Mutating an antibody Fv against a FeoA domain protein

Target FeoA domain protein: MPLTLLKPGEVRKIVAIRGNDSVIQHLRDLGFIEGTEIRVISHVNGNLIIDIKGTRLALESSLANRIFV

Starting Fv, numbered sequentially along each chain: VH: QVQLQESGPGLVKPSETLSLTCTVSGYPITDGGAQGWIRQPPGKGLEWIGSILNKDNPWYNPSLKTRVTISVDTSKNQFSLKLSSVTAADTAVYYCARIEVRLVLDDDPIRAWFDIWGQGTMVTVSS VL: QSALTQPPSASGSPGQSVTISCTGTSSGPGRINYASWYQQHPGKAPKLMIYEVSKRPSGVPDRFSGSKSGNTASLTVSGLQAEDEADYYCSSRASQLSFVFGGGTKLTVL

Computed backbone of the complex, before any changes:
Amino acid sequence: MPLTLLKPGEVRKIVAIRGNDSVIQHLRDLGFIEGTEIRVISHVNGNLIIDIKGTRLALESSLANRIFV
Amino acid sequence: QVQLQESGPGLVKPSETLSLTCTVSGYPITDGGAQGWIRQPPGKGLEWIGSILNKDNPWYNPSLKTRVTISVDTSKNQFSLKLSSVTAADTAVYYCARIEVRLVLDDDPIRAWFDIWGQGTMVTVSS
Amino acid sequence: QSALTQPPSASGSPGQSVTISCTGTSSGPGRINYASWYQQHPGKAPKLMIYEVSKRPSGVPDRFSGSKSGNTASLTVSGLQAEDEADYYCSSRASQLSFVFGGGTKLTVL
Repeated sequence: MPLTLLKPGEVRKIVAIRGNDSVIQHLRDLGFIEGTEIRVISHVNGNLIIDIKGTRLALESSLANRIFV
Repeated sequence: QVQLQESGPGLVKPSETLSLTCTVSGYPITDGGAQGWIRQPPGKGLEWIGSILNKDNPWYNPSLKTRVTISVDTSKNQFSLKLSSVTAADTAVYYCARIEVRLVLDDDPIRAWFDIWGQGTMVTVSS
Repeated sequence: QSALTQPPSASGSPGQSVTISCTGTSSGPGRINYASWYQQHPGKAPKLMIYEVSKRPSGVPDRFSGSKSGNTASLTVSGLQAEDEADYYCSSRASQLSFVFGGGTKLTVL
């Protein structure tokens, strides 16, 4: 399911990333790899705040919709 | 109030290792973004040294890459710079900074900038 | 890696506008990629003025604006004031979380 459907506090493993090869490779280089745990911290005005590998990052919701868990 | 503060020896001998620590206050280092080191030789411009995203993902300036290590200590809310085999060319003001990162839907999804800077610390390399 | 090119100096009178350019290379990793701009007064740390080409952080006056055309990012300072006299640096992301800085521009208020 898309990452945007997680409620704050939920943790899932990344299953897939949809996008062209450039988007996928950039995200993989930042640690967005299949099997990696990702936690949604909050939903704020079109963005998700997430925790991945012990670091919080801001994701635009349109990008987060491309990350499947 | 978020604040970054550099600390370490102001004088380092040639061929030794320059070692600096950035102490982060008002904000848990785990709560976002990346951490960076930038330097400025006297009377010259800014030079990016390196960045680190969490404790596992460093990027270094290619001109310094063989001599630079950046690390994070989350328990002390600090990150550090080590620069080995220093020469007079490494004399500079050294800044630590927080790097804000925003990921968007785009072919290049990464947006990043240095949003908060330390006050800087002068390091002189001299015999 | 590629350098960002800025004019070494710029000047204007109080109340006027000044534009500072920042030009990347025409190809590869040296392209301008969502420039940011930093102000540095003598003896002080740099301060973020513009990020993501044209966005201002909270507390930065709206007389500072940013734009981009092709490989050139621009910082415009309108309504020049004495405190605007400083060095200005552009920066762009090279790849992932690697960065380059321009050589800096000394802005003088006449």

All structures and effects on binding were computed, not measured, and each outcome reflects how a structure prediction model rated the interface.

The first round introduced VH D108R and P109L into CDR-H3 of the starting design, the initial template. VH Pro109 had rested against His26 in a target helix, which VH Asp108 only grazed (residues named without VH or VL are the target's). The variant scored far below the template. It could not be placed with confidence, so the charge reversal and the loss of a rigid proline both remained possible causes.

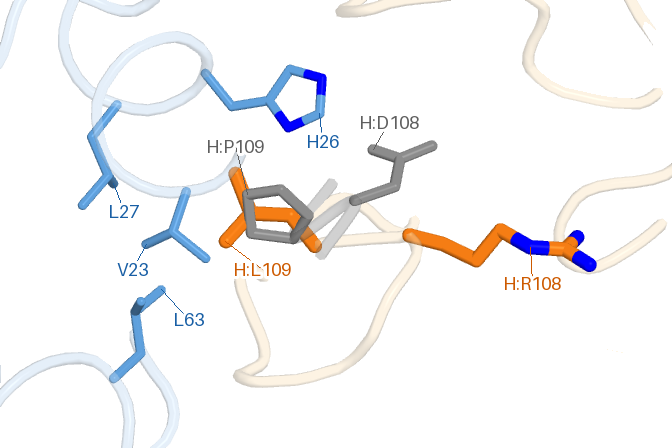
VH P109L and D108R are shown with old side chains in gray, new ones in orange, and target Val23, His26, Leu27 and Leu63 in blue. Here and below, any dashes link polar atoms that lie close in one sampled model; the description keeps to bonds found in a majority of the models.

Round two made VH L105Y and D107N. The leucine had lain against Ser62, Leu63 and Arg66, its backbone hydrogen-bonded to Glu60, while the aspartate bonded to Asn20 and Ser22. The score was essentially unchanged, and the template stayed. Asparagine kept both bonds. Tyrosine additionally reached Gly19, Asn20 and Val23 but lost the Glu60 bond, perhaps an even trade.

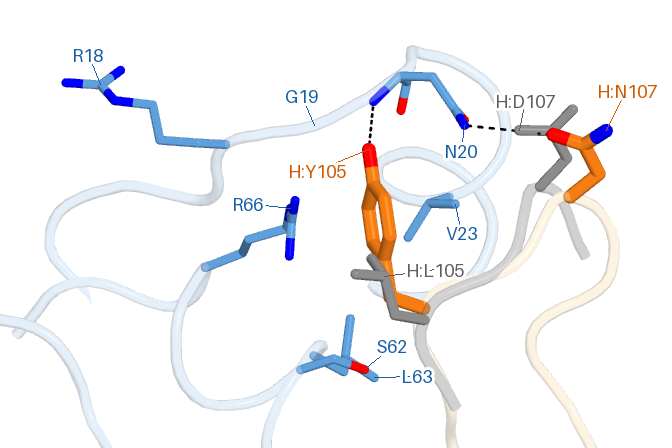
VH L105Y and D107N appear with target Asn20, Val23, Ser62, Leu63 and Arg66.

In round three, VH L53G and I110N replaced two hydrophobic side chains that met Leu30. The calculation strongly disfavored the pair. No reliable complex emerged, plausibly because Leu30 had lost nonpolar cover.

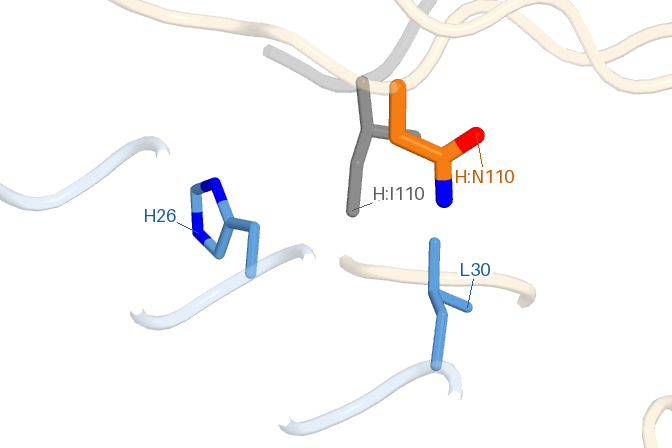
VH I110N is drawn beside target His26 and Leu30.

Round four combined VH T30S and L103F. The threonine, in CDR-H1, had shared a backbone hydrogen bond with Arg56. The leucine had nestled among Leu30, Phe32 and Leu59, pairing its backbone with the target strand at Ala58 and Glu60. This design was far inferior by the score. Its placement was uncertain, leaving crowding by the ring a conjecture.

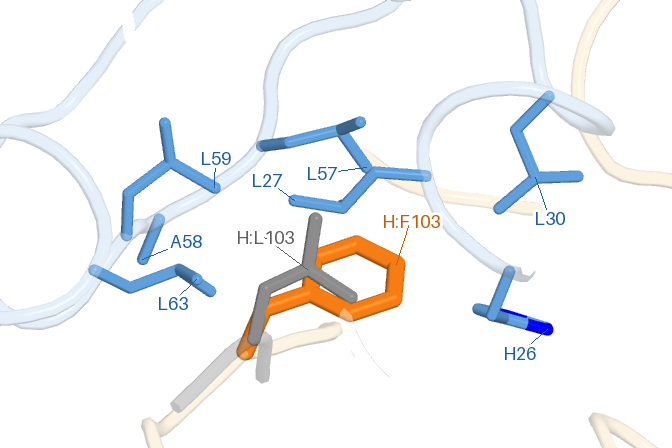
VH L103F is shown among target Leu27, Leu30, Leu57, Leu59 and Leu63.

VH G33E and I110L followed in round five, altering a glycine that skirted Thr55 and Arg56 and the isoleucine against Leu30. They scored far below the template, and no dependable structure showed which mutation mattered.

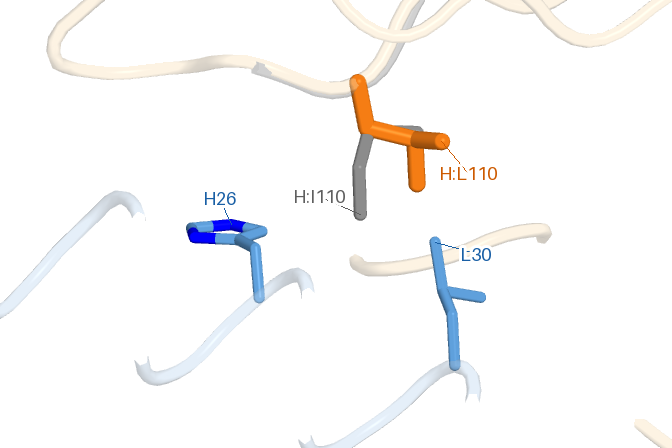
VH I110L appears next to target His26 and Leu30.

Round six tried VH T30W, at the backbone link to Arg56, with VH D106I, where aspartate had brushed Val23. The result was heavily disfavored. Again the modelled arrangement was too uncertain to supply a reason.

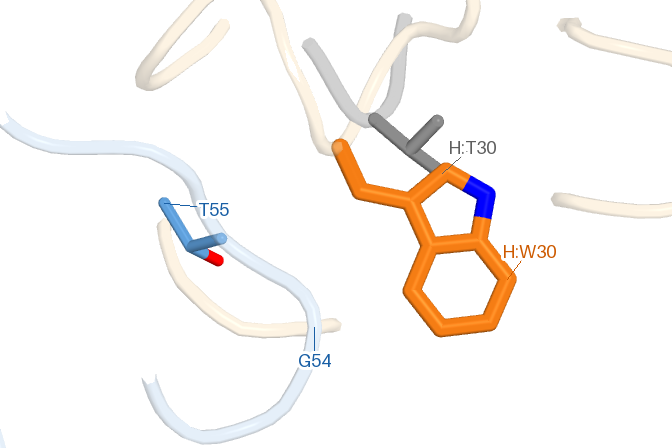
VH T30W is drawn with target Gly54 and Thr55.

Round seven paired VH D31S with D106Y. VH Asp31 had leaned on Arg56 and formed a salt bridge with it, whereas VH Asp106 only approached Val23. The variant scored below the template. Tyrosine stayed peripheral and serine scarcely reached Arg56, so the missing charge pair probably outweighed contacts gained elsewhere with Thr55 and Ala58.

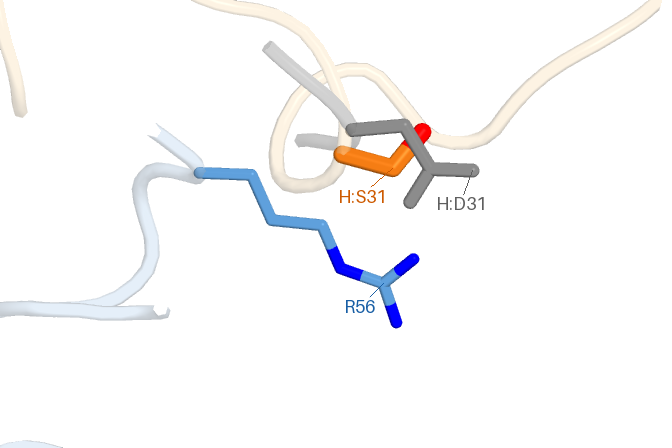
VH D31S is shown with target Arg56.

In round eight, VH N54G and D56V changed CDR-H2, where both residues had skimmed Lys53 and the asparagine also Thr55. The design scored about level with the template, which was retained. The glycine backbone bonded to Thr55 and VH Leu53 settled against that residue, while valine found no steady partner.

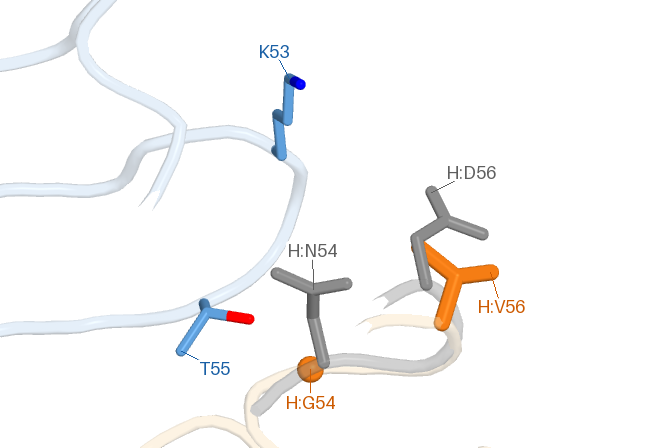
VH N54G and D56V appear with target Lys53 and Thr55.

Round nine joined VH L103F, at the Leu30, Phe32 and Leu59 pocket, to VH V104I, whose valine lay against Glu60. By the score it was markedly inferior. The backbone pairing and Glu60 contact survived, but the ring touched Leu57 instead of Phe32. A poor fit for phenylalanine would agree with round four, although neither round isolated it.

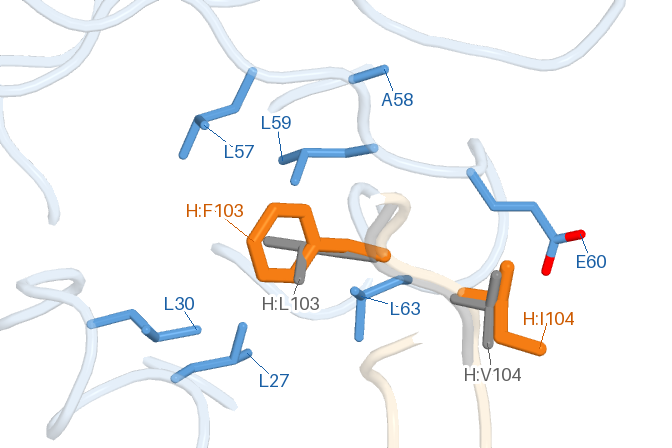
VH L103F and V104I are drawn with target Leu30, Leu57, Ala58, Leu59 and Glu60.

Round ten brought VH N54H and N57K. The first asparagine had lightly touched Lys53 and Thr55, the second Asp29. The calculation favored this pair, and it became the template. Histidine fitted against Ile52, Lys53 and Thr55, hydrogen-bonding to Thr55 and the Leu30 backbone. Lysine made only glancing contacts, so the likelier contributor was the imidazole ring, which can pack and bond at once.

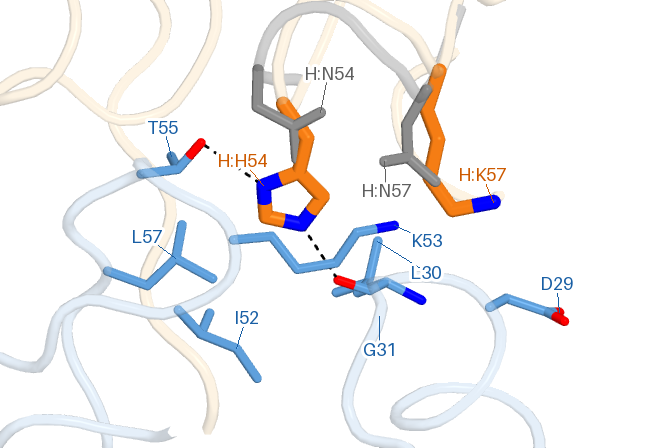
VH N54H and N57K are shown with target Asp29, Leu30, Ile52, Lys53 and Thr55.

Round eleven made VH T30K and L103V. The threonine now touched Gly54 besides bonding to Arg56, and the leucine still occupied its pocket. The variant fell far below the new template in score. Lysine hardly engaged the target, and valine kept the strand pairing and Leu59 but exchanged Leu30 and Phe32 for Leu63. Contacts elsewhere with Arg56, Leu30 and Asn20 also disappeared. Valine may have been too short to span the pocket.

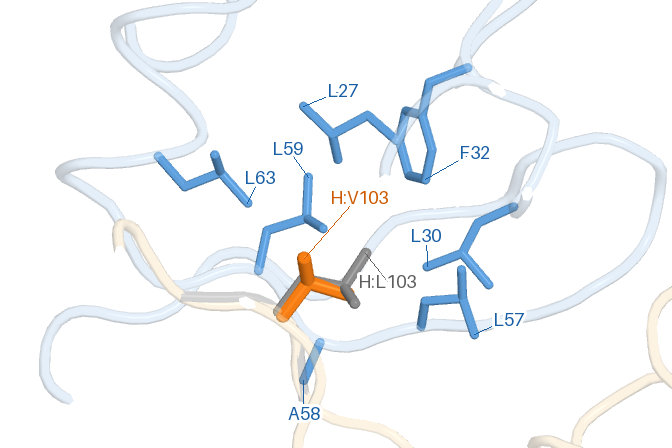
VH L103V appears among target Leu30, Phe32, Leu59 and Leu63.

In round twelve, VH W59Y and V101I altered a tryptophan resting on Leu30 and a valine resting on Leu57. The design was superior by the score, and both mutations entered the template. Tyrosine only brushed Leu30, but isoleucine held Leu57 and added a backbone bond to Ala58. VH Leu103 also reached Leu57, VH Asp107 bonded to His26, and the backbone link to Arg56 passed from VH Thr30 to VH Gly32. Closer seating along the target strand was a plausible explanation.

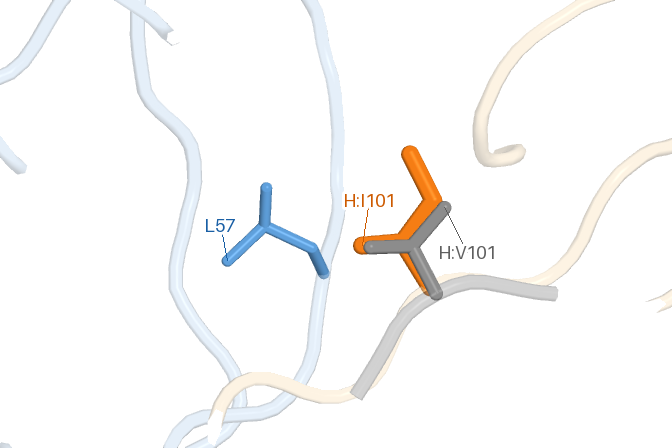
VH V101I is drawn beside target Leu57.

Round thirteen applied VH D31F and P109D to the salt-bridge partner of Arg56 and the proline against His26. The pair was disfavored. Phenylalanine turned to Ile41 and Asp51, and the new aspartate met Val23 and bonded to His26. These gains apparently could not repay the loss of the salt bridge and of the bonds from VH Asp107 to Asn20, Ser22 and His26.

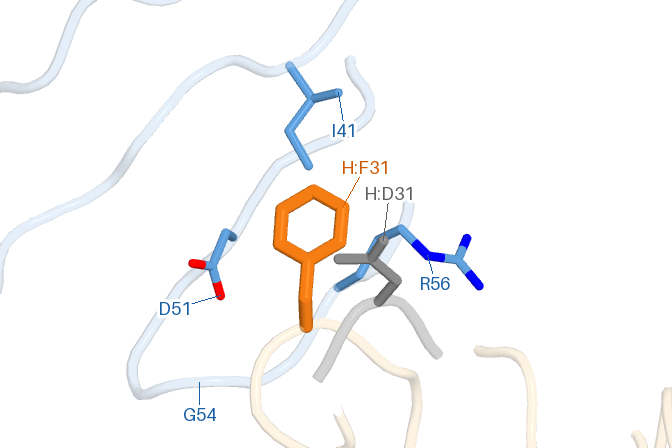
VH D31F is shown with target Ile41, Asp51, Gly54 and Arg56.

VH T30F and G32V made up round fourteen. The threonine had hovered near Gly54, Thr55 and Arg56, and the glycine carried the backbone bond to Arg56. The variant scored below the template. Backbone bonding shifted to VH Phe30 and VH Gly33, and VH Leu103 left Leu57, suggesting that added bulk had altered the seating.

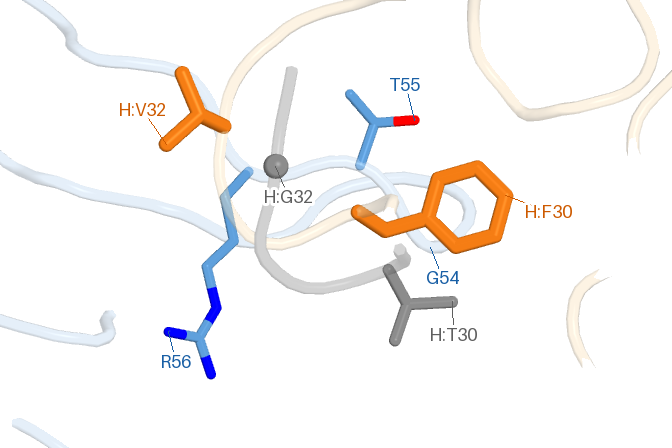
VH T30F and G32V appear with target Gly54, Thr55 and Arg56.

Round fifteen tested VH L105F, facing Ser62, Leu63 and Arg66, with VH P109F, facing His26. It proved inferior by the score. The rings kept those partners, the first adding Val23 and the second Leu27, Leu30 and Leu63. However, VH Asp107 lost its hydrogen bonds, so the extra packing may have displaced the loop tip.

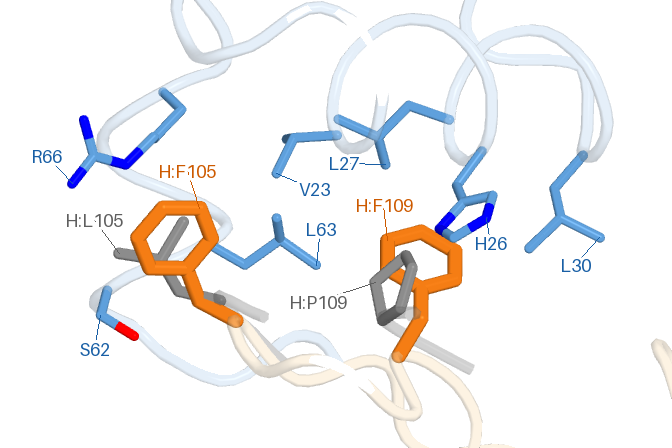
VH L105F and P109F are drawn with target Val23, His26, Leu27, Leu30, Leu63 and Arg66.

Round sixteen combined VH D107E with VL Q96N in CDR-L3. The aspartate had bonded to Asn20, Ser22 and His26, while the glutamine by now only grazed His26, Asp29 and Leu30. The calculation disfavored the change. Asparagine settled against Asp29, but glutamate retained only the Ser22 bond, perhaps being too long for the site. VH His54 also lost a backbone bond to Thr55, and VH Leu103 its contact with Leu57.

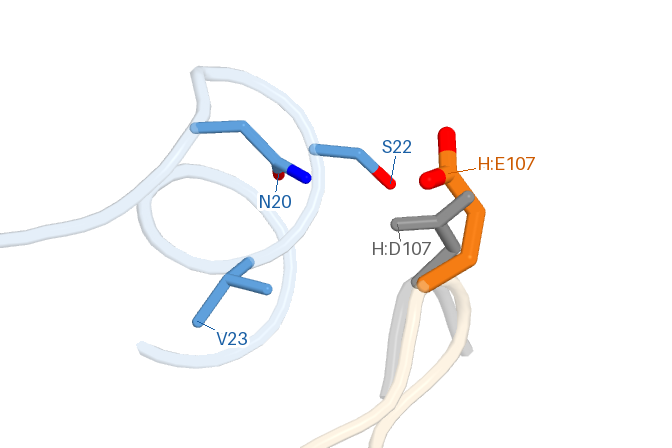
VH D107E is shown with target Asn20, Ser22 and Val23.

Round seventeen introduced VH R102A and D106S. The arginine had lain on Ala58, bonded to Asn47 and formed a salt bridge with Glu60, while the aspartate remained marginal to Val23. The design scored far below the template. Serine was equally marginal and alanine barely reached Ala58. Neighbors gained packing at Val23 and His26 but lost a Leu57 contact and bonds to Asn20 and His26. Removal of the arginine's polar network was the likeliest cause.

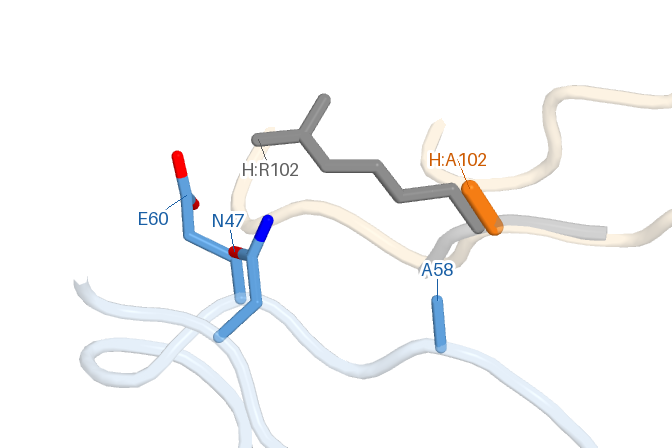
VH R102A appears with target Asn47, Ala58 and Glu60.

The best design was the template from round twelve, carrying VH N54H, N57K, W59Y and V101I. It scored far above the start, and its interface was predicted with confidence.

Final Fv: VH: QVQLQESGPGLVKPSETLSLTCTVSGYPITDGGAQGWIRQPPGKGLEWIGSILHKDKPYYNPSLKTRVTISVDTSKNQFSLKLSSVTAADTAVYYCARIEIRLVLDDDPIRAWFDIWGQGTMVTVSS VL: QSALTQPPSASGSPGQSVTISCTGTSSGPGRINYASWYQQHPGKAPKLMIYEVSKRPSGVPDRFSGSKSGNTASLTVSGLQAEDEADYYCSSRASQLSFVFGGGTKLTVL

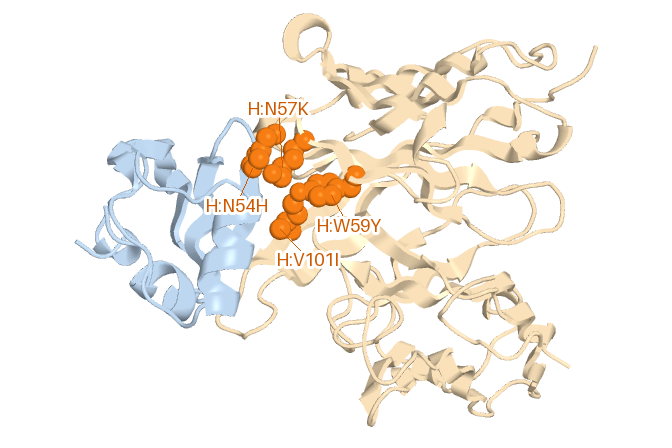
The whole final complex is shown with the target in pale blue, the binder in pale orange and side chains that differ from the start as orange spheres.

The predictions favored a binder that paired CDR-H3 with the target strand, through the backbones of VH Ile101 and VH Leu103, and covered the adjoining hydrophobic surface with medium-sized aliphatic side chains. These were isoleucine at VH 101 on Leu57, leucine at VH 103 among Leu30, Phe32, Leu57 and Leu59, and isoleucine at VH 110 on Leu30. Around this core they favored VH Asp31 opposite Arg56, VH Arg102 opposite Glu60, VH His54 at Thr55, and a short polar residue at VH 107 near Asn20 and Ser22. VH 105 accepted leucine or tyrosine against the helix bearing Leu63.

Because mutations came in pairs, preferences at single positions remained inferences. On that footing, the changes to avoid were resizing VH Leu103, removing either salt bridge, enlarging VH Gly32 or Gly33, and replacing VH Pro109 or Ile110. Added packing was not favored when it came with the loss of the hydrogen bonds at the CDR-H3 tip.